The nanobody studied here covers a mostly helical, arginine-rich surface on a helix-turn-helix transcriptional regulator from Streptosporangiales.

Target sequence: MNASEESNSTADEAWDPDWQLVGLRLRTAREYLNFAQQYVSDATGIPRTAISEIERGARKVDSLELRKLAKLYRKPIGFFLDQDADAAEADHAALMLARTLGPLTDNDREQVLKFAEFLQSAYAARQEEDAR

Starting nanobody: QVQLQESGGGLVQAGGSLRLSCAASGSPLSRYDTGWYRQAPGKQRELLASIFSDGTTRYADSVKDRFTISRDNAKNTVYLQINSLKPEDTAVYYCNSEADSPDGRSYDYWGQGTQVTVSS

Co-folded model of the target and the binder:
Amino acid sequence: MNASEESNSTADEAWDPDWQLVGLRLRTAREYLNFAQQYVSDATGIPRTAISEIERGARKVDSLELRKLAKLYRKPIGFFLDQDADAAEADHAALMLARTLGPLTDNDREQVLKFAEFLQSAYAARQEEDAR
Amino acid sequence: QVQLQESGGGLVQAGGSLRLSCAASGSPLSRYDTGWYRQAPGKQRELLASIFSDGTTRYADSVKDRFTISRDNAKNTVYLQINSLKPEDTAVYYCNSEADSPDGRSYDYWGQGTQVTVSS
């Protein structure tokens, strides 16, 4: 009798997104586009306070709200529901970097970019050598 | 940029009340959405109440009958009145302020927190 195995593989394991990840992905997409929350509110009819709560993961986004946001951000709905934590963390890291670079002068930001490009070039050259 | 300092926590008997304060320096809180959060040991941080720049307030269902958020612009301070306290309200309470920037960047600021301990 395998009744205990049924309890371990129930339909209760059906998709239940981490709403903090969904909120993070929505916030990242909005900020990448340089949209203020008020602009998104005006464009979608979703109250700005609800957008703030959704982005913080304090409120679940419903399917109609998500369709409006996805359309505005020009991303498929699945992009925001993707539970790949590594991809979400990379997007969050980009946001945190932007906050760190924000107070810098344009010249200092350019120097950071040049250093990042240097590291990327060195990484690419090393990958070519290792693949030989 | 804004710096936040929480105060008003402490030890209180069940059924009692406290008023928590979040005093700000650097910028007027009337330009920010300010929220009170709490985090109990071993639990995730939860949003309890918000007061938005336009004065609108929102509450988590778990506390909406017992907690009241308000802002005093002259003192640049946001308050959380917490009434009818229960032992399960024991936590560190944090304030957070966030500005909606026209260029789409969001900057948020956190205080260091104030301990609330409710004895039975």

All structures and changes in binding are computed predictions, untested by experiment. Residues are numbered sequentially along each chain, without an antibody numbering scheme. Each candidate is made from the running best, initially the starting nanobody, and compared with it.

## Candidate 1: Three charged residues

Problem: What happens when the binder receives D33N in CDR1, R58L in CDR2 and D100F in CDR3?

Solution: Predicted binding is reduced, and the mutations are dropped. Originally, binder D33 forms a salt bridge with target R48, and binder R58 grazes target E53. Binder D100 rests against target A36 and Q37 and hydrogen-bonds to the backbone of Q37 and Q38. The candidate cannot be placed reliably, and no single mutation can be blamed.

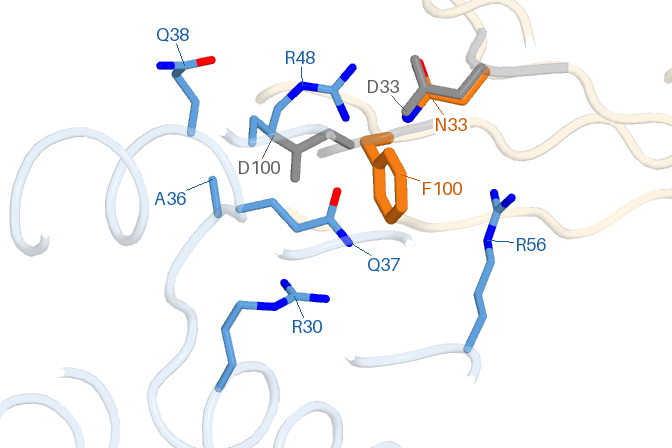
D100F and D33N overlaid on the earlier pose, with old side chains gray, new ones orange and target residues, including Q37, Q38 and R48, blue. The close-ups each come from a single predicted structure, whose polar contacts are dashed; the text follows the consensus of the predictions, so the two can differ.

## Candidate 2: Leucine at 98

Problem: How does E98L, exchanging a CDR3 acid for a hydrophobic residue, fare?

Solution: Predicted binding is essentially unchanged, so E98 stays. Its salt bridge with target R27 gives way to leucine packing against the same arginine, while binder S50 gains a hydrogen bond to target R56. These contacts may offset the lost charge pair.

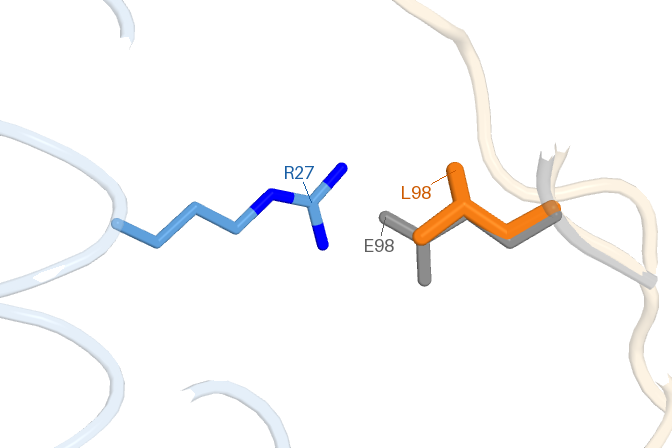
E98L beside target R27, with the old binder overlaid on the new pose.

## Candidate 3: Isoleucine at 100

Problem: What does D100I do on its own in CDR3?

Solution: It is expected to reduce affinity and is discarded. No dependable pose emerges, but isoleucine's side chain cannot make aspartate's hydrogen bonds to the target backbone at Q37 and Q38, a plausible cause.

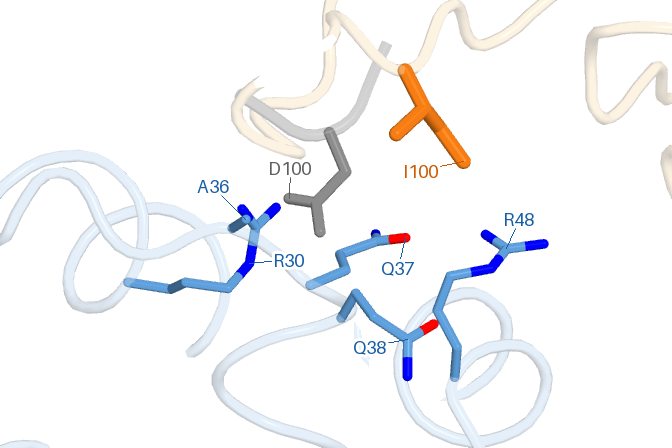
D100I with target A36, Q37 and Q38.

## Candidate 4: Valine at 100

Problem: What about a smaller side chain, with D100V?

Solution: This candidate is also expected to be a weaker binder, and D100 remains. Its placement is uncertain. Valine is closer to aspartate in size, so the likelier problem is the loss of polar atoms that bond to the target backbone.

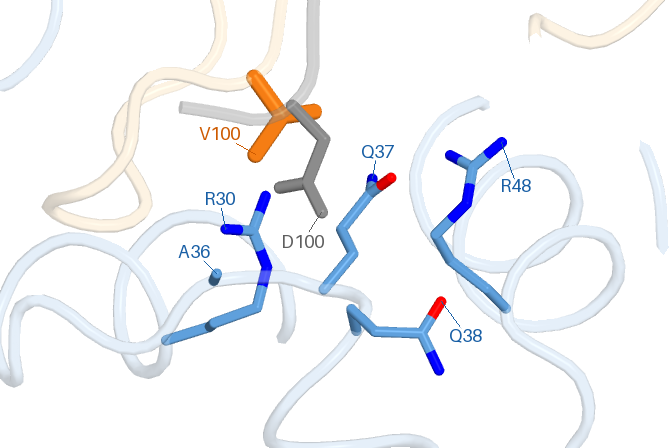
D100V overlaid on the earlier pose, with target A36, Q37 and Q38.

## Candidate 5: Serine at 103

Problem: How does the binder respond to D103S in CDR3?

Solution: Predicted binding is improved, making this the running best. Either residue only brushes target N34, so the effect may be indirect. Binder D100 gains a salt bridge with target R30 but loses its bond to the Q38 backbone. Binder S106 gains a backbone hydrogen bond to target R27 and loses its side-chain bond to target E31.

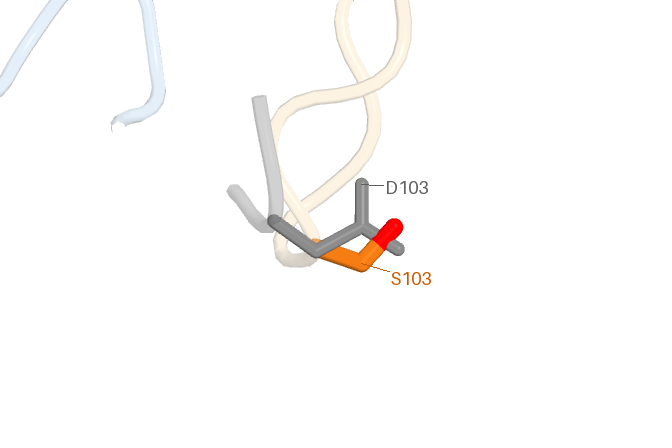
D103S, with the old binder overlaid on the new pose and no target residue near enough to draw.

## Candidate 6: Three hydrophobic residues

Problem: What follows from combining D33F in CDR1 with S50I and R58L in CDR2?

Solution: Predicted binding is greatly reduced, and the running best stands. Binder S50 and R58 have only marginal contact with target R56 and E53, respectively, whereas D33 pairs with target R48. Losing that salt bridge may matter most, but the mutations come together and yield no trustworthy pose.

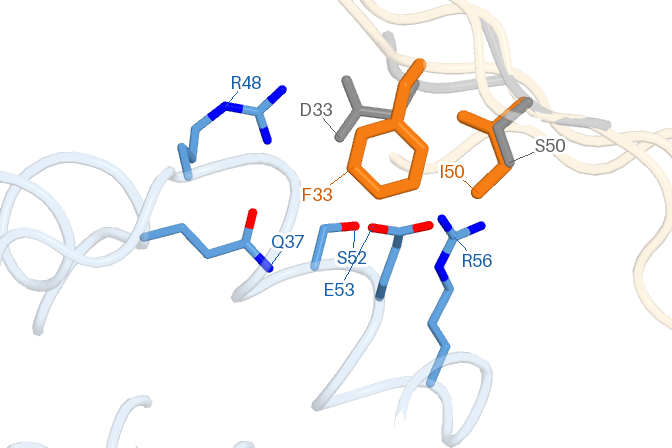
D33F and S50I overlaid on the earlier pose, with target R48, S52, E53 and R56.

## Candidate 7: Positions 33, 103 and 105

Problem: How does D33W fare alongside the CDR3 mutations S103L and R105Q?

Solution: The set is expected to reduce affinity sharply and is not kept. It removes the positive charge of binder R105 from beside target R99 and alters a light contact with target N34, but also gives up the salt bridge to target R48. Without a reliable pose, the new contacts are unknown.

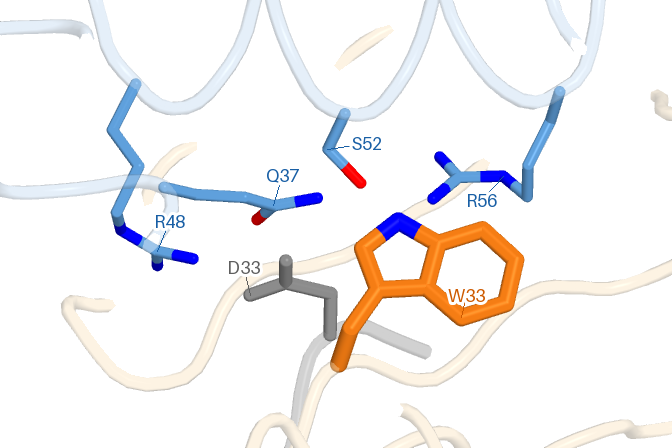
D33W with target Q37, R48, S52 and R56.

## Candidate 8: Threonine at 106

Problem: What does adding a methyl group to CDR3 through S106T do?

Solution: It is expected to enhance affinity greatly, and this candidate becomes the running best. Like serine, threonine hydrogen-bonds to target R30 and, through its backbone, to target E31 and R99. It also packs against target R27, replacing a backbone hydrogen bond. The methyl probably supplies nonpolar contact while the hydroxyl keeps its role.

Elsewhere, binder S50 and E98 gain contacts with target R56, E98 is no longer close to the like-charged target E55, and D100 regains its bond to the target Q38 backbone. Salt bridges from binder D100 and D108 to target R30 and R27, respectively, disappear.

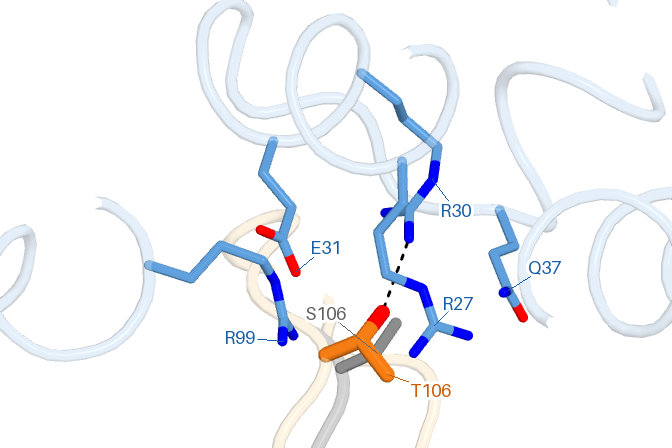
S106T with target R27, R30, E31 and R99.

## Candidate 9: Positions 33, 98 and 104

Problem: What is the combined effect of D33Y, E98S and G104N?

Solution: A much weaker binder is expected, so none is retained. In the running best, D33 bonds to target R48 and S52, E98 contacts target R27 and R56, and the G104 backbone bonds to target R30. Disturbing all these sites could explain the result, though the candidate's pose is unresolved.

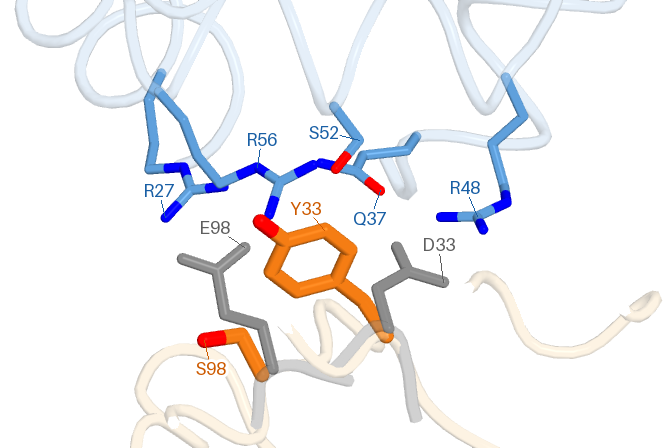
D33Y and E98S overlaid on the earlier pose, with target R27, R48, S52 and R56.

## Candidate 10: Phenylalanine at 32

Problem: Does removing a CDR1 hydroxyl through Y32F change anything?

Solution: Predicted binding stays about level, and Y32 is kept. Neither ring makes a persistent target contact, which suggests the hydroxyl contributes little to the interface.

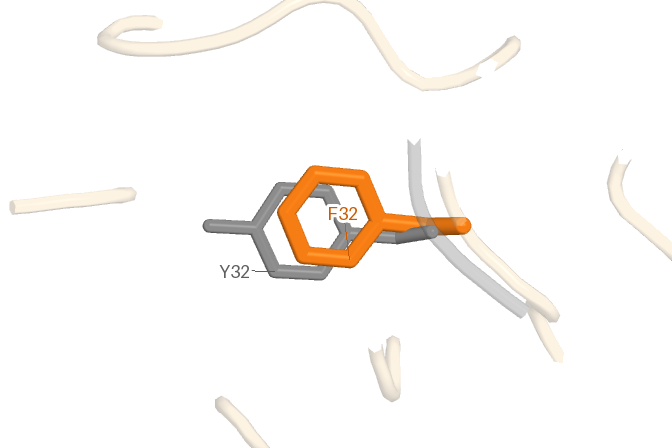
Y32F, with no target residue near enough to draw.

## Candidate 11: Positions 31, 99 and 101

Problem: How does the binder fare with R31P in CDR1 plus A99L and S101D in CDR3?

Solution: It is expected to be a stronger binder, and all three mutations enter the running best. The contacts do not explain why: binder positions 31 and 99 have no lasting target contact before or after, and 101 only skims target A36. A more negative charge or altered loop shape might help, but no mutation can be credited individually.

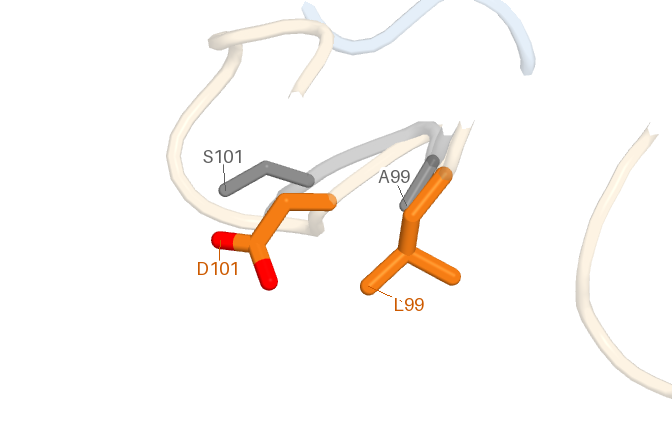
S101D and A99L, with no target residue within drawing range.

## Candidate 12: Tyrosine at 33

Problem: What happens when D33Y is made alone?

Solution: Predicted binding is strongly reduced, so D33 stays. Aspartate's salt bridge to target R48 and hydrogen bond to target S52 are replaced by tyrosine's packing and hydrogen bonding with target R56. The pose shifts: binder Y32 and E98 find new contacts, while S50, R58 and D100 lose contacts with target R56, E53 and A36, respectively. A short acid probably anchors this region, consistent with the predicted losses in every candidate replacing D33.

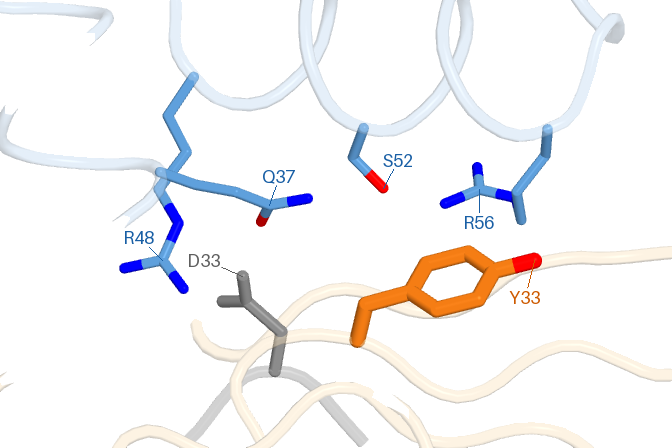
D33Y with target Q37, R48, S52 and R56.

## Candidate 13: Serine at 106

Problem: What does the reversal T106S do in the current CDR3?

Solution: It is expected to reduce affinity substantially, and T106 is retained. Serine still hydrogen-bonds to target R30 and E31 and adds a backbone bond to target R99, but the packing against target R27 vanishes. Extra polar contacts apparently cannot replace the methyl group.

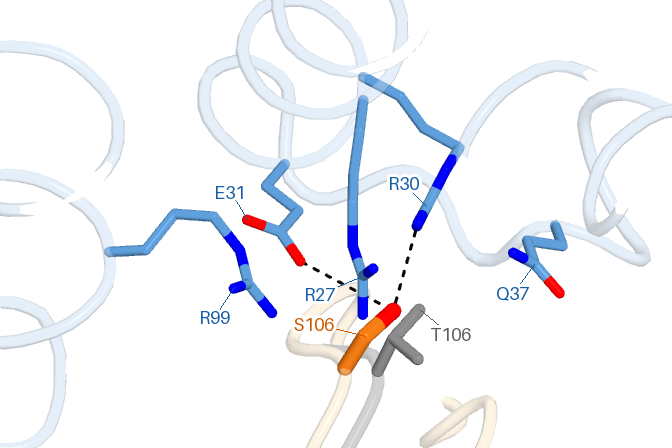
T106S with target R27, R30, E31 and R99.

## Candidate 14: Histidine at 104

Problem: How does adding a side chain to CDR3 through G104H turn out?

Solution: Predicted binding falls steeply, so G104 remains. Glycine's backbone hydrogen bond to target R30 is lost, and histidine finds no stable partner, although binder R105 now leans on target E31. Glycine may permit a backbone shape that histidine disfavors.

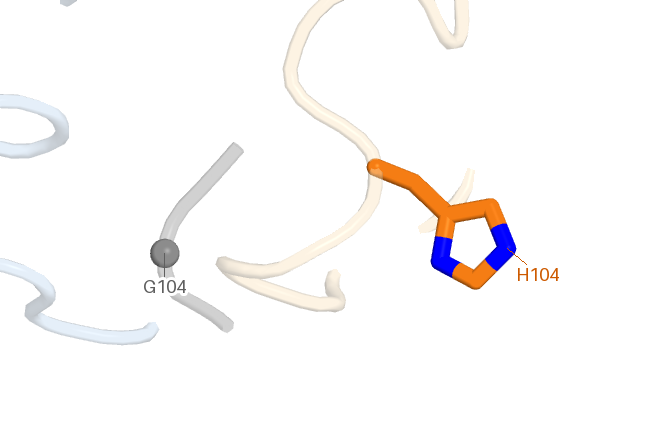
G104H, with the old binder overlaid on the new pose and no target residue near enough to draw.

## Candidate 15: Positions 58, 105 and 106

Problem: What results from R58N in CDR2 together with R105F and T106S in CDR3?

Solution: The candidate is expected to be a far weaker binder and is set aside. Binder N58 trades a salt bridge with target E53 for a hydrogen bond. Binder F105 removes a like-charge pairing and lies against target E31, M96 and R99. Binder S106 lacks threonine's packing on target R27 and its bond to target R30. Since T106S alone causes a large predicted loss, it may account for this one, leaving the other mutations' effects unclear.

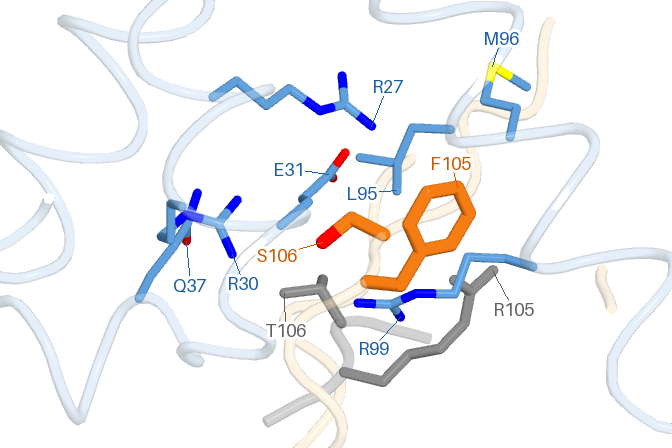
T106S and R105F with target R27, R30, E31, M96 and R99.

## What this target wants

The best design overall is candidate 11, carrying R31P, A99L, S101D, D103S and S106T. Its predicted binding is greatly improved over the start, and its interface is modelled with confidence.

Final sequence: QVQLQESGGGLVQAGGSLRLSCAASGSPLSPYDTGWYRQAPGKQRELLASIFSDGTTRYADSVKDRFTISRDNAKNTVYLQINSLKPEDTAVYYCNSELDDPSGRTYDYWGQGTQVTVSS

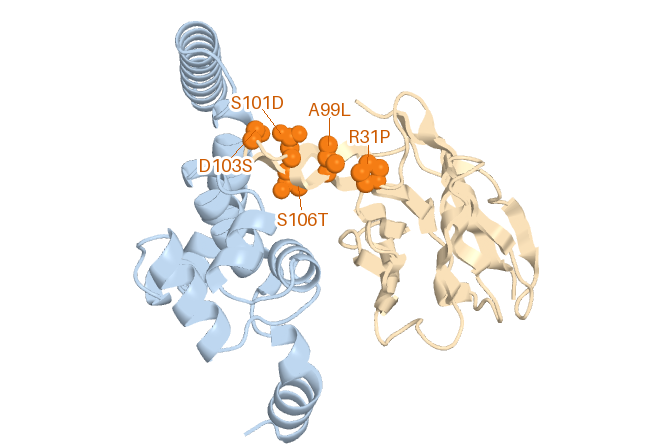
The final complex, with the target pale blue, the binder pale orange and side chains that differ from the start as orange spheres.

The predictions favor compact, mostly polar residues at the binder's key positions. These are aspartate at 33 for target R48 and S52, aspartate at 100 for the target backbone at Q37 and Q38, glycine at 104 for a backbone bond to target R30, and threonine at 106 to bond with R30 while packing against target R27. Serine is preferred to aspartate at binder 103, and P31, L99 and D101 are supported only as a group.

Binder S50, F52, S53 and R58 complete the modelled interface along the target stretch from R48 to R56, though none is mutated alone. Binder E98 pairs with target R27 and R56 yet tolerates leucine in the starting design. The predictions argue against bulky aromatics at binder 33, hydrophobic residues at 100, histidine at 104 and a return to serine at 106.